The target is a DUF2922 domain-containing protein from Loigolactobacillus, a small domain of 70 residues in the form modelled here. "DUF" marks a domain of unknown function. The binder is a nanobody of 124 residues. Its numbering simply counts along the chain, so it won't match the usual antibody schemes.

Target sequence: MVKTLTLRLHSGEQLILEQVHNVQVITDDAVINTTARNFFNIGAAEQYIITSSCGHTKLHRNDIASVVVN

Starting nanobody: QVQLQESGGGLVQAGGSLRLSCAASGRTSSIYTVGWFRQAPGKEREFVAAINWNGGSTYDADSVKGRFAISRDNAKNTVYLQMNSLKPEDTAVYYCAASRYYITGIRLSDYDYWGQGTQVTVSS

Modelled complex:
């Protein structure tokens, strides 16, 4: 099941990622593949690689202020 | 796997213009973001501008906003930095960098490939 992610960054920038197929969550000791709905709940996350219609987007957890899943 | 070659650097008088080029070769289909950084003597390398390879979105550092413009020519696998209204403080080695990911452009650590740099010197 694919979803749209709307991410607001602490910089003020907004990213809209459509048709999210996978989110790879990178922690200091593991790589976890998960969904648009679940990824932001993983507490040890440092970075994300989000696969969507626009390609592969890399984001740092600390840059993200909020996430809305549609 | 990707090589980046900068060109277009040189000596220019304050108020002048230069256009830098960054030519990419190798596995260029894996590049989503290209950026320019610069390093003045005794200073840290700093972000200048970036462009995503597929979408054309651009990012500029505040210090160059309104004076520099990043652009690309997909047919030539080349990214340009048009530098106008140059100031002595723009004197630096300018580096081209590329990322395998769509990124927001600012962090050096998000860039996978780097060129060797081209010197820009702005005299009064």
């Amino acid at each position: 099941m694919v979803k749209t992610l709307t991410l607001r960054l602490h910089s003020g920038e907004q990213l809209i990622l459509e048709q999210v197929h996978n989110v790879q969550v990178i922690t200091d000791d593991a790589v976890i593949n998960t969904t648009a709905r679940n990824f932001f709940n993983i507490g040890a996350a440092e970075q994300y690689i989000i696969t969507s219609s626009c390609g592969h987007t890399k984001l740092h957890r600390n840059d993200i202020a909020s996430v809305v899943v549609n | 796997q990707v090589q980046l070659q900068e060109s277009g650097g040189g000596l220019v008088q304050a108020g002048g213009s230069l256009r830098l080029s960054c030519a990419a070769s190798g596995r260029t289909s894996s590049i989503y973001t290209v950026g320019w950084f610069r390093q003045a003597p005794g200073k840290e390398r700093e972000f200048v501008a970036a462009i995503n390879w597929n979408g054309g979105s651009t990012y500029d550092a505040d210090s160059v906003k309104g004076r520099f413009a990043i652009s690309r020519d997909n047919a030539k696998n080349t990214v340009y930095l048009q530098m106008n209204s140059l100031k002595p403080e723009d004197t630096a080695v300018y580096y081209c960098a590329a990322s395998r990911y769509y990124i927001t452009g600012i962090r050096l650590s998000d860039y996978d490939y780097w060129g060797q740099g081209t010197q820009v010197t702005v005299s009064s």

The site on the target is mostly strand surface. One strand offers E13 and L15, another offers I49, and a third runs through H56, T57, K58 and H60. The loop residues C54 and G55 sit just before that third strand, and D63 lies in a helix just after it. So the nanobody faces greasy spots, two acids (E13 and D63), a lysine and two histidines, all close together.

The starting nanobody meets this surface mainly with CDR3. Its Y101 rests against target I49, H56 and K58. Y102 pairs backbone to backbone with H56 and K58 and touches T57. R107 forms a salt bridge with D63 and contacts H60, while D110 forms one with K58 and hydrogen-bonds to H60. From CDR2, Y59 contacts E13 and hydrogen-bonds to it.

Everything below, structures and binding changes alike, is a computational model's prediction, and none of it has been observed in an experiment. Each design is compared with the parent sequence, meaning the best design so far, and a mutation is carried forward only if it beats that parent.

## Design 1: Y59H

This mutation swaps a CDR2 tyrosine for histidine, and the predicted effect is neutral. The parent sequence stays as it was. In the parent, Y59 lies against target E13 and hydrogen-bonds to it. H59 keeps only a marginal contact with that acid. Histidine is smaller than tyrosine, which may be why it reaches E13 less well. Since computed binding holds steady anyway, the Y59 contact probably contributes little here.

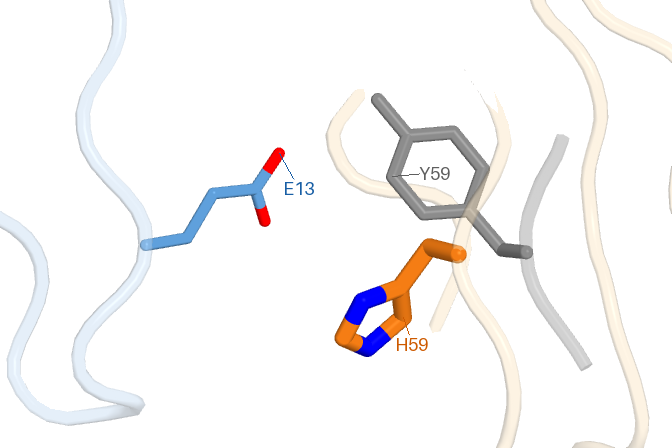
Close-up of Y59H with the target's E13; the old side chain is gray, the new one orange and the target's residue blue. The close-ups each come from a single predicted structure, whose polar contacts are dashed; the text counts only contacts that most of the models share.

## Design 2: Y101T

Here a CDR3 tyrosine becomes threonine, and computed binding goes down by a large margin. The mutation is dropped. Y101 spreads over target I49, H56 and K58, a mix of greasy and polar surface that suits a large aromatic ring with a polar end. With T101 the model no longer settles on a trustworthy complex, so there are no new contacts to read. A likely reason is size: threonine is too small to cover the same three residues.

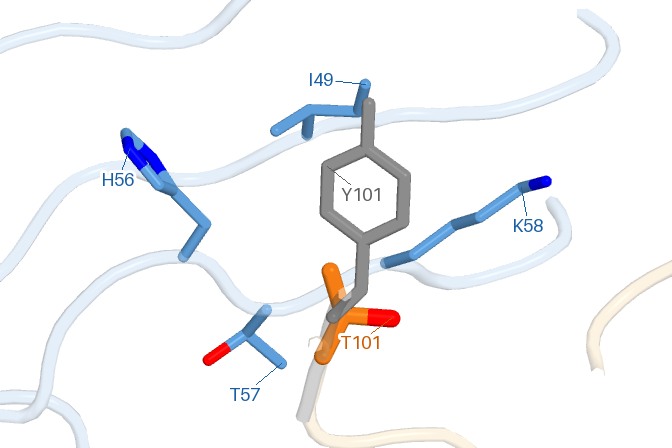
Close-up of Y101T with the target's I49, H56, T57 and K58.

## Design 3: I103P

Proline replaces isoleucine in the middle of CDR3, and the predicted effect is strongly negative. The parent sequence is kept. I103 has only a slight contact with target K58, so lost side-chain contact is a poor explanation for so large a drop. The model finds no reliable placement for the P103 version. Proline restricts the backbone, and that may disturb the loop that carries the neighbouring contacts.

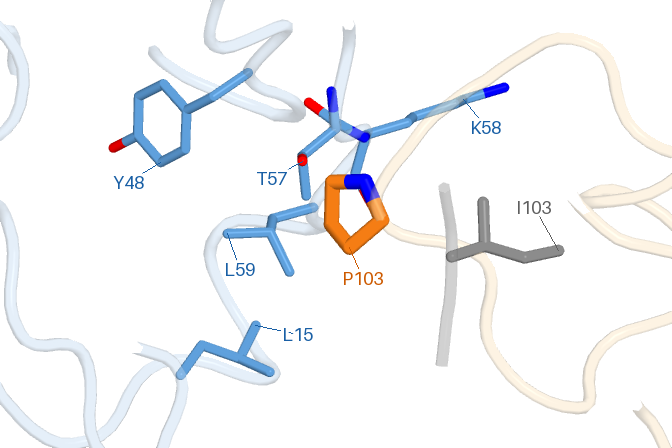
Close-up of I103P, with the variant laid onto the earlier design's pose, and the target's L15, Y48, T57, K58 and L59.

## Design 4: Y101L

Position 101 changes again, this time from tyrosine to leucine. Computed binding falls a long way, and Y101 remains in the parent sequence. The tyrosine's neighbours are target I49, H56 and K58, as before. Leucine is greasy enough for I49, yet the model can't dock this version with any confidence. Leucine has neither an aromatic ring nor a polar group, so it may serve the H56 and K58 side of the patch poorly.

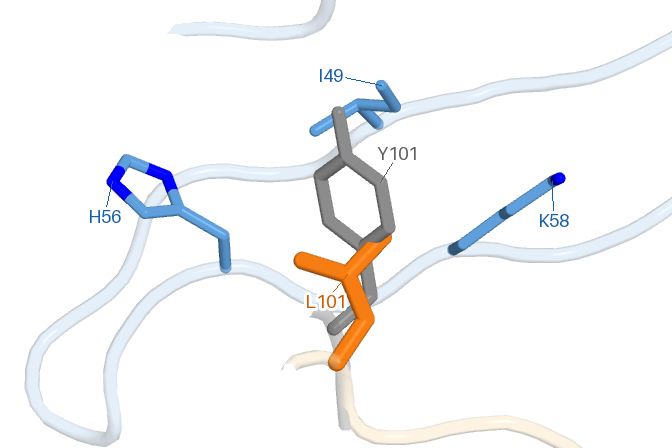
Close-up of Y101L with the target's I49, H56 and K58.

## Design 5: Y102I

Next door in CDR3, tyrosine becomes isoleucine, and the predicted effect is positive. I102 joins the parent sequence. Y102 touches target T57 with its side chain, while its backbone hydrogen-bonds with the backbone of H56 and K58. I102 keeps that backbone pairing and the T57 contact, and adds a contact with C54. A compact, greasy side chain probably suits the surface around C54 better than the larger, more polar tyrosine.

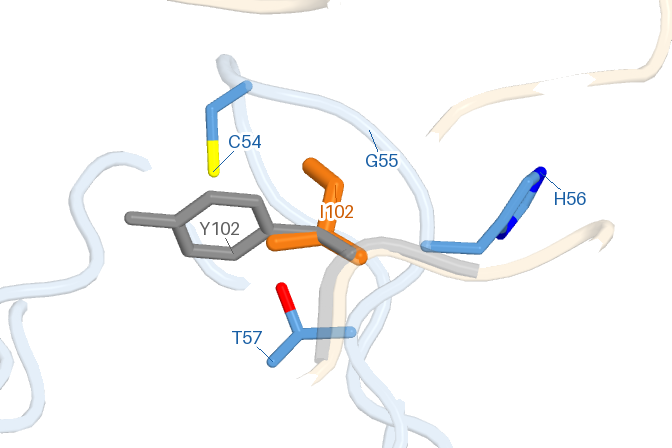
Close-up of Y102I with the target's C54, G55, H56 and T57.

## Design 6: R107Y

An arginine near the end of CDR3 turns into tyrosine, and computed binding neither rises nor falls to speak of. R107 stays in the parent sequence. R107 contacts target H60 and forms a salt bridge with D63. Y107 still contacts H60, and it meets D63 through a hydrogen bond and direct contact instead of a charge pair. D110 also gains contact with K58. The new hydrogen bond may roughly make up for the lost salt bridge, at least in this parent.

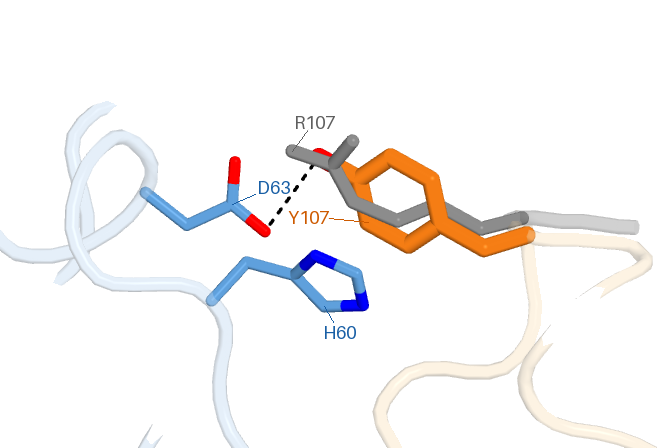
Close-up of R107Y with the target's H60 and D63.

## Design 7: T104R

A small CDR3 threonine becomes a long, positively charged arginine, and computed binding goes up. R104 is carried forward. T104 only grazes target L9, E13 and L59. R104 forms a salt bridge with E13 and also lies against E13 and L15. In exchange, Y59 loses both its contact and its hydrogen bond with E13. The opposite charges offer a natural explanation: the arginine seems to make better use of E13 than the tyrosine did.

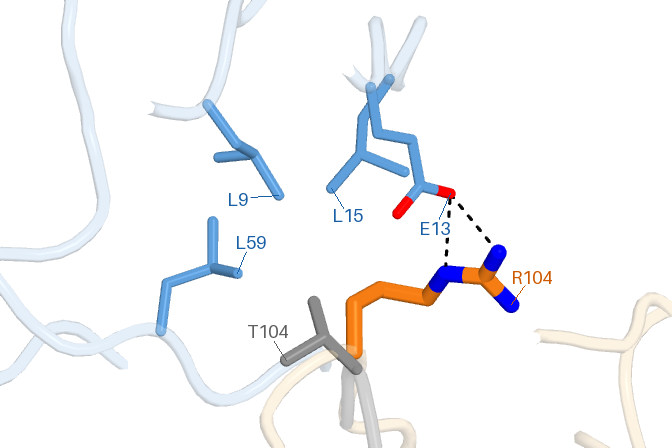
Close-up of T104R with the target's L9, E13, L15 and L59.

## Design 8: D110Y

Tyrosine takes the place of aspartate late in CDR3, and the predicted effect is heavily negative. The parent sequence keeps D110. This aspartate forms a salt bridge with target K58, and it also contacts H60 and hydrogen-bonds to it. The model gives no dependable complex for Y110, so what replaces those contacts is unknown. Tyrosine carries no negative charge to offer K58, which is probably a large part of the problem.

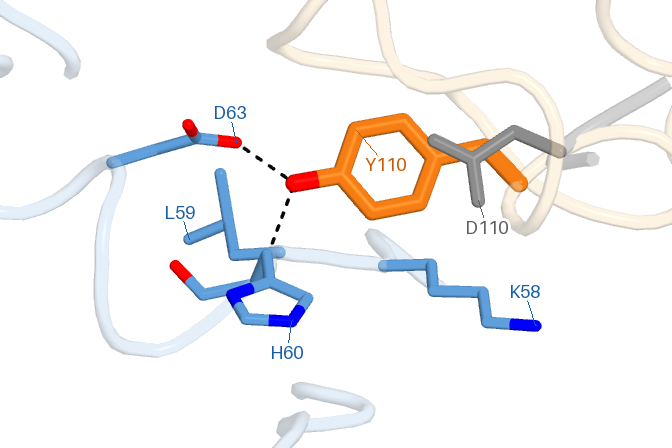
Close-up of D110Y with the target's K58, L59, H60 and D63.

## Design 9: I102S

The isoleucine at position 102 becomes serine, and computed binding drops sharply. I102 stays. In the current parent, I102 touches target C54, G55 and T57 while its backbone pairs with H56 and K58. S102 keeps the backbone pairing and the T57 contact but loses C54 and G55. Elsewhere, Y59 regains a hydrogen bond to E13 and I103 now touches K58, yet neither gain rescues the prediction. Serine is small and polar, so it likely leaves the C54 and G55 surface poorly covered.

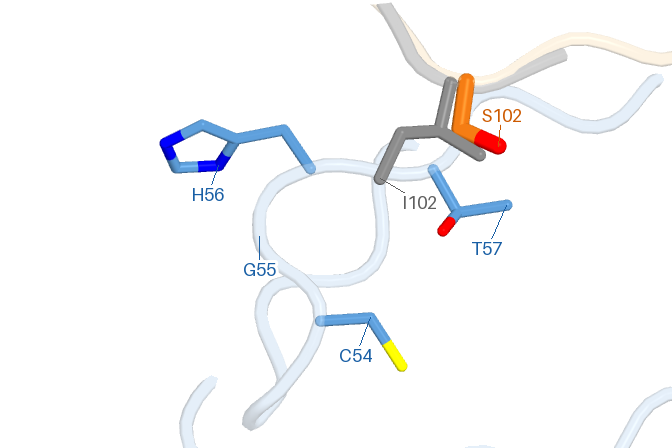
Close-up of I102S with the target's C54, G55, H56 and T57.

## Design 10: N54R

This one moves to CDR2, where arginine replaces asparagine, and computed binding goes down, though not drastically. The mutation isn't kept. The binder's N54 sits against the target's C54 (same number, different chains). R54 has no lasting contact with the target at all. An arginine is long and charged, and nothing in the modelled contacts shows it finding an acidic partner here, so the swap appears to give up a modest contact for nothing.

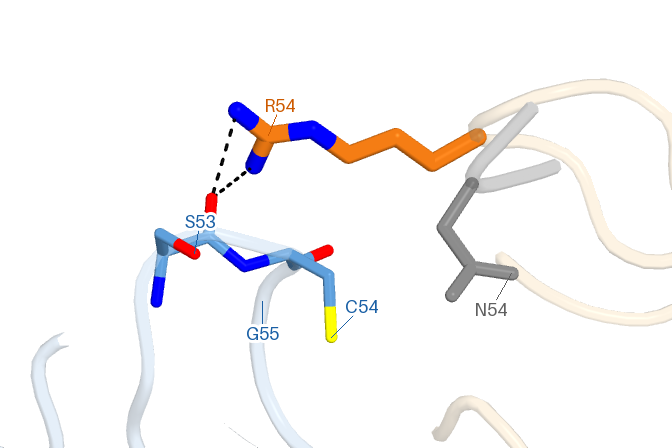
Close-up of N54R with the target's S53, C54 and G55.

## Design 11: D110L

Aspartate 110 is replaced again, now by leucine, and the predicted effect is once more strongly negative. The parent sequence doesn't change. The contacts at stake are the salt bridge with target K58 and the contact and hydrogen bond with H60. Leucine can supply neither charge nor a side-chain hydrogen bond, and the model fails to place the complex with confidence. A greasy side chain beside a lysine looks like a poor match.

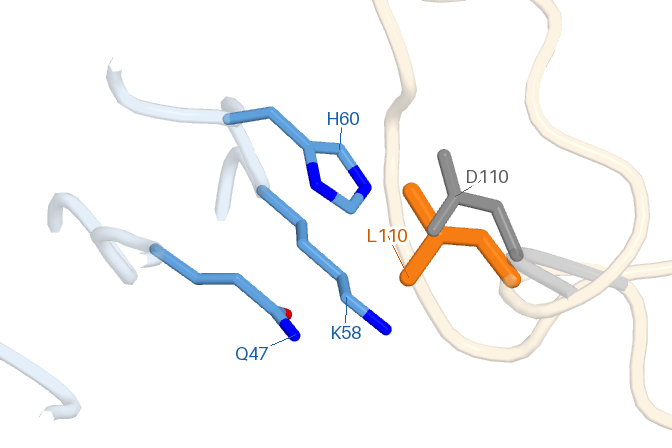
Close-up of D110L, with the variant laid onto the earlier design's pose, and the target's Q47, K58 and H60.

## Design 12: Y101W

Tyrosine 101 becomes tryptophan, another large aromatic, and computed binding goes down by a wide margin. Y101 stays. This time there is a clear modelled complex, and W101 touches the same target residues as the tyrosine: I49, H56 and K58. The contacts therefore don't explain the result. Tryptophan is bulkier and lacks tyrosine's hydroxyl, and either difference could matter, but nothing here shows which.

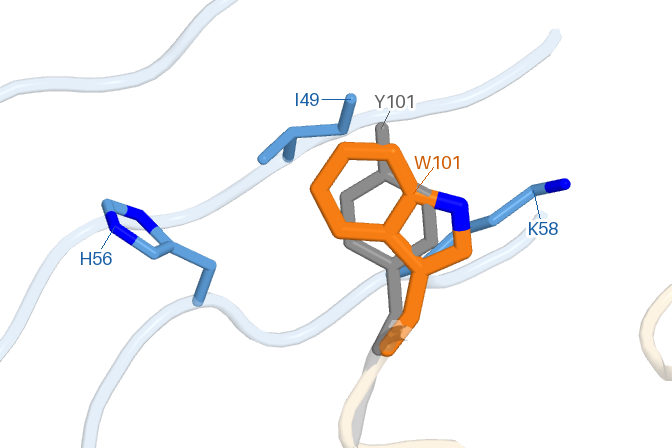
Close-up of Y101W with the target's I49, H56 and K58.

## Design 13: Y32A

In CDR1, a tyrosine is cut back to alanine, and the predicted effect is positive. A32 enters the parent sequence. Neither Y32 nor A32 has a lasting contact with the target, so any benefit must be indirect. In the new model, I102 also touches target H56, and I103 touches K58. Removing a bulky side chain may let CDR3 settle a little closer, but the contacts alone can't confirm that.

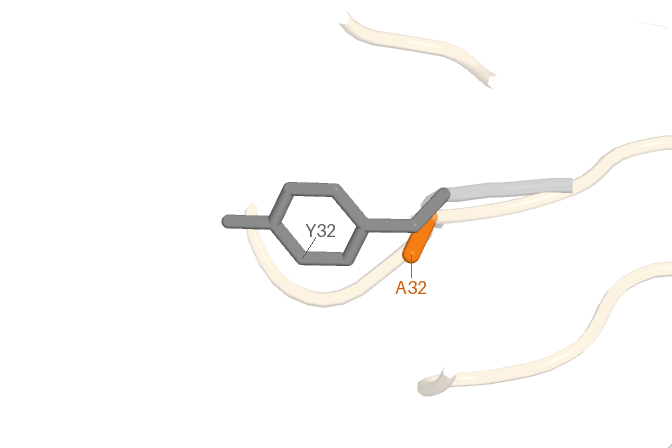
Close-up of Y32A, where no target residue is close enough to be drawn.

## Design 14: D110T

Threonine now stands in for aspartate 110. Computed binding falls steeply, and D110 is retained. The parent's aspartate holds the salt bridge with target K58 and the hydrogen bond to H60. Threonine is polar and could in principle hydrogen-bond, but it has no charge, and the model finds no convincing complex. That fits the idea that the negative charge facing K58 is what counts at this position.

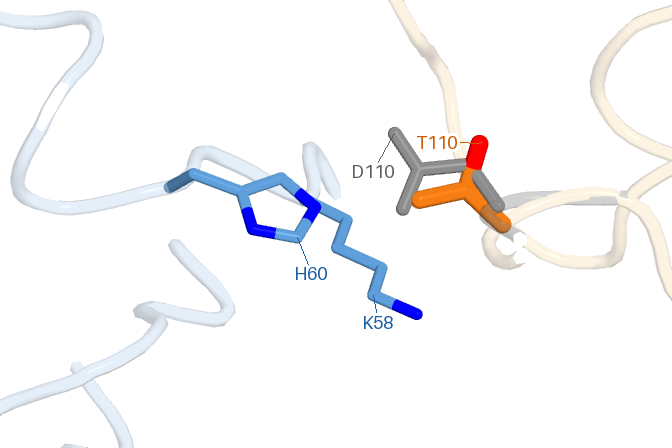
Close-up of D110T, with the variant laid onto the earlier design's pose, and the target's K58 and H60.

## Design 15: R107Y

The arginine-to-tyrosine swap at 107 comes back, now in a parent that also carries R104 and A32. The predicted effect is negative, and R107 stays. Y107 makes the same contacts as in the earlier parent: H60, plus contact and a hydrogen bond with D63 in place of the salt bridge. What differs is that I102 loses its contact with target H56. That loss may be why the swap is no longer neutral, though two parent residues have changed since and their roles can't be separated.

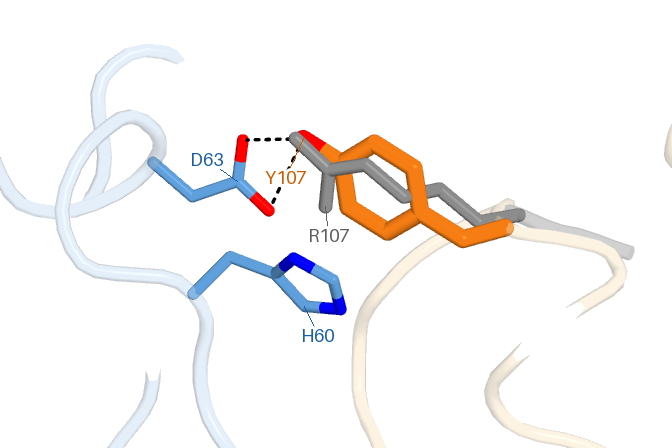
Close-up of R107Y with the target's H60 and D63.

## Design 16: R107H

Histidine replaces arginine 107, and computed binding goes down a great deal. The parent sequence stands. H107 touches target H60 and D63 and hydrogen-bonds to D63, the same set of contacts that Y107 makes, yet the predicted loss is larger. The lost salt bridge with D63 is a plausible part of the cause, since histidine is often uncharged near neutral pH. The contacts don't explain why histidine fares worse than tyrosine.

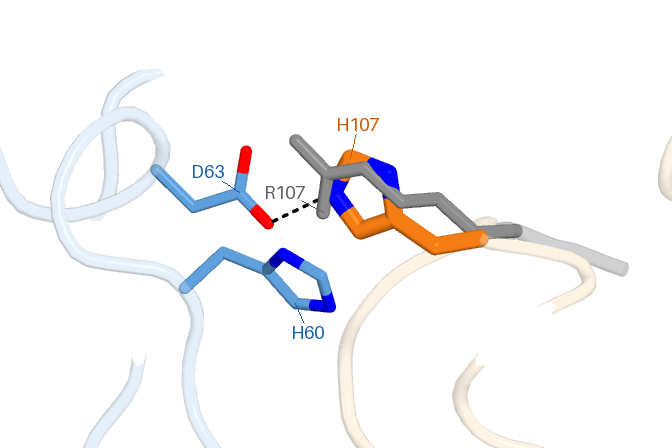
Close-up of R107H with the target's H60 and D63.

## Design 17: I102L

Isoleucine 102 becomes leucine, its close relative, and the predicted effect is strongly negative. I102 remains. L102 keeps every contact of its own: target C54, G55, H56 and T57, plus the backbone pairing with H56 and K58. The binder's N54 even gains a hydrogen bond to the backbone of target C54, while I103 loses its contact with K58. That one loss hardly accounts for so big a drop. The two side chains differ in shape, not greasiness, so shape may matter here.

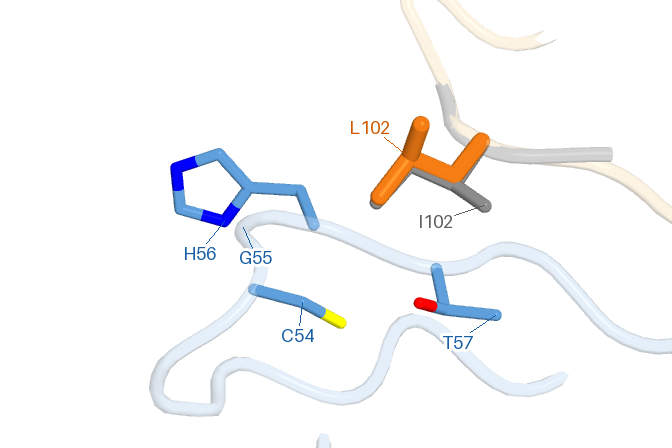
Close-up of I102L with the target's C54, G55, H56 and T57.

## The best design and what this target wants

The best design is the starting nanobody with three mutations, Y102I, T104R and Y32A. Its computed binding is far above that of the start, and the model is confident in its interface.

Final nanobody: QVQLQESGGGLVQAGGSLRLSCAASGRTSSIATVGWFRQAPGKEREFVAAINWNGGSTYDADSVKGRFAISRDNAKNTVYLQMNSLKPEDTAVYYCAASRYIIRGIRLSDYDYWGQGTQVTVSS

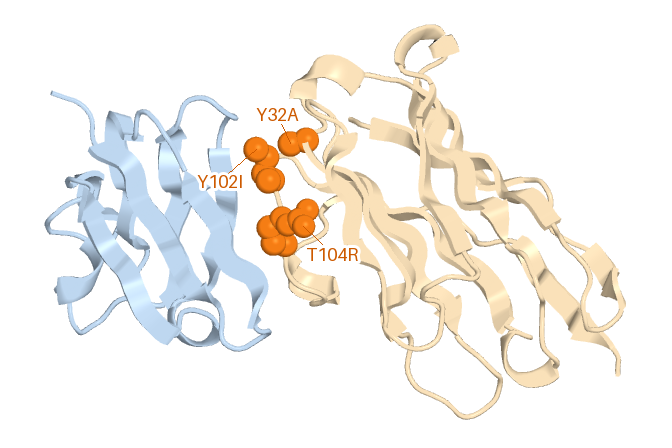
The whole final complex, with the target in pale blue, the binder in pale orange and the side chains that differ from the start as orange spheres.

The predictions favor a binder that works mainly through CDR3 and matches each part of the surface with its own chemistry. At 101, they favor tyrosine over I49, H56 and K58. Threonine, leucine and tryptophan all cost a lot, so neither greasiness nor an aromatic ring is enough by itself.

At 102, facing C54 to T57, isoleucine is the best of the four residues tried. Tyrosine is acceptable but weaker in the model, while serine and leucine both do badly. The leucine result is a warning that an unchanged contact list doesn't guarantee unchanged predicted binding.

Charge matters at three places. A negative residue at 110 suits K58, and every uncharged replacement there is predicted to be very harmful. A positive residue at 104 suits E13. At 107, arginine facing D63 is the safest choice: tyrosine is neutral in one parent and harmful in a later one, and histidine is worse still.

Outside those positions the evidence is thinner. Proline at 103 is best avoided, arginine at 54 is unhelpful, and Y59 tolerates histidine in the starting design. Trimming Y32 to alanine helps in the model without touching the target, so residues behind the interface deserve attention too. For a new binder to this site, the predictions favor keeping Y101 and D110 fixed, placing a positive charge near E13 and another near D63, and setting a compact, greasy side chain against the C54 loop.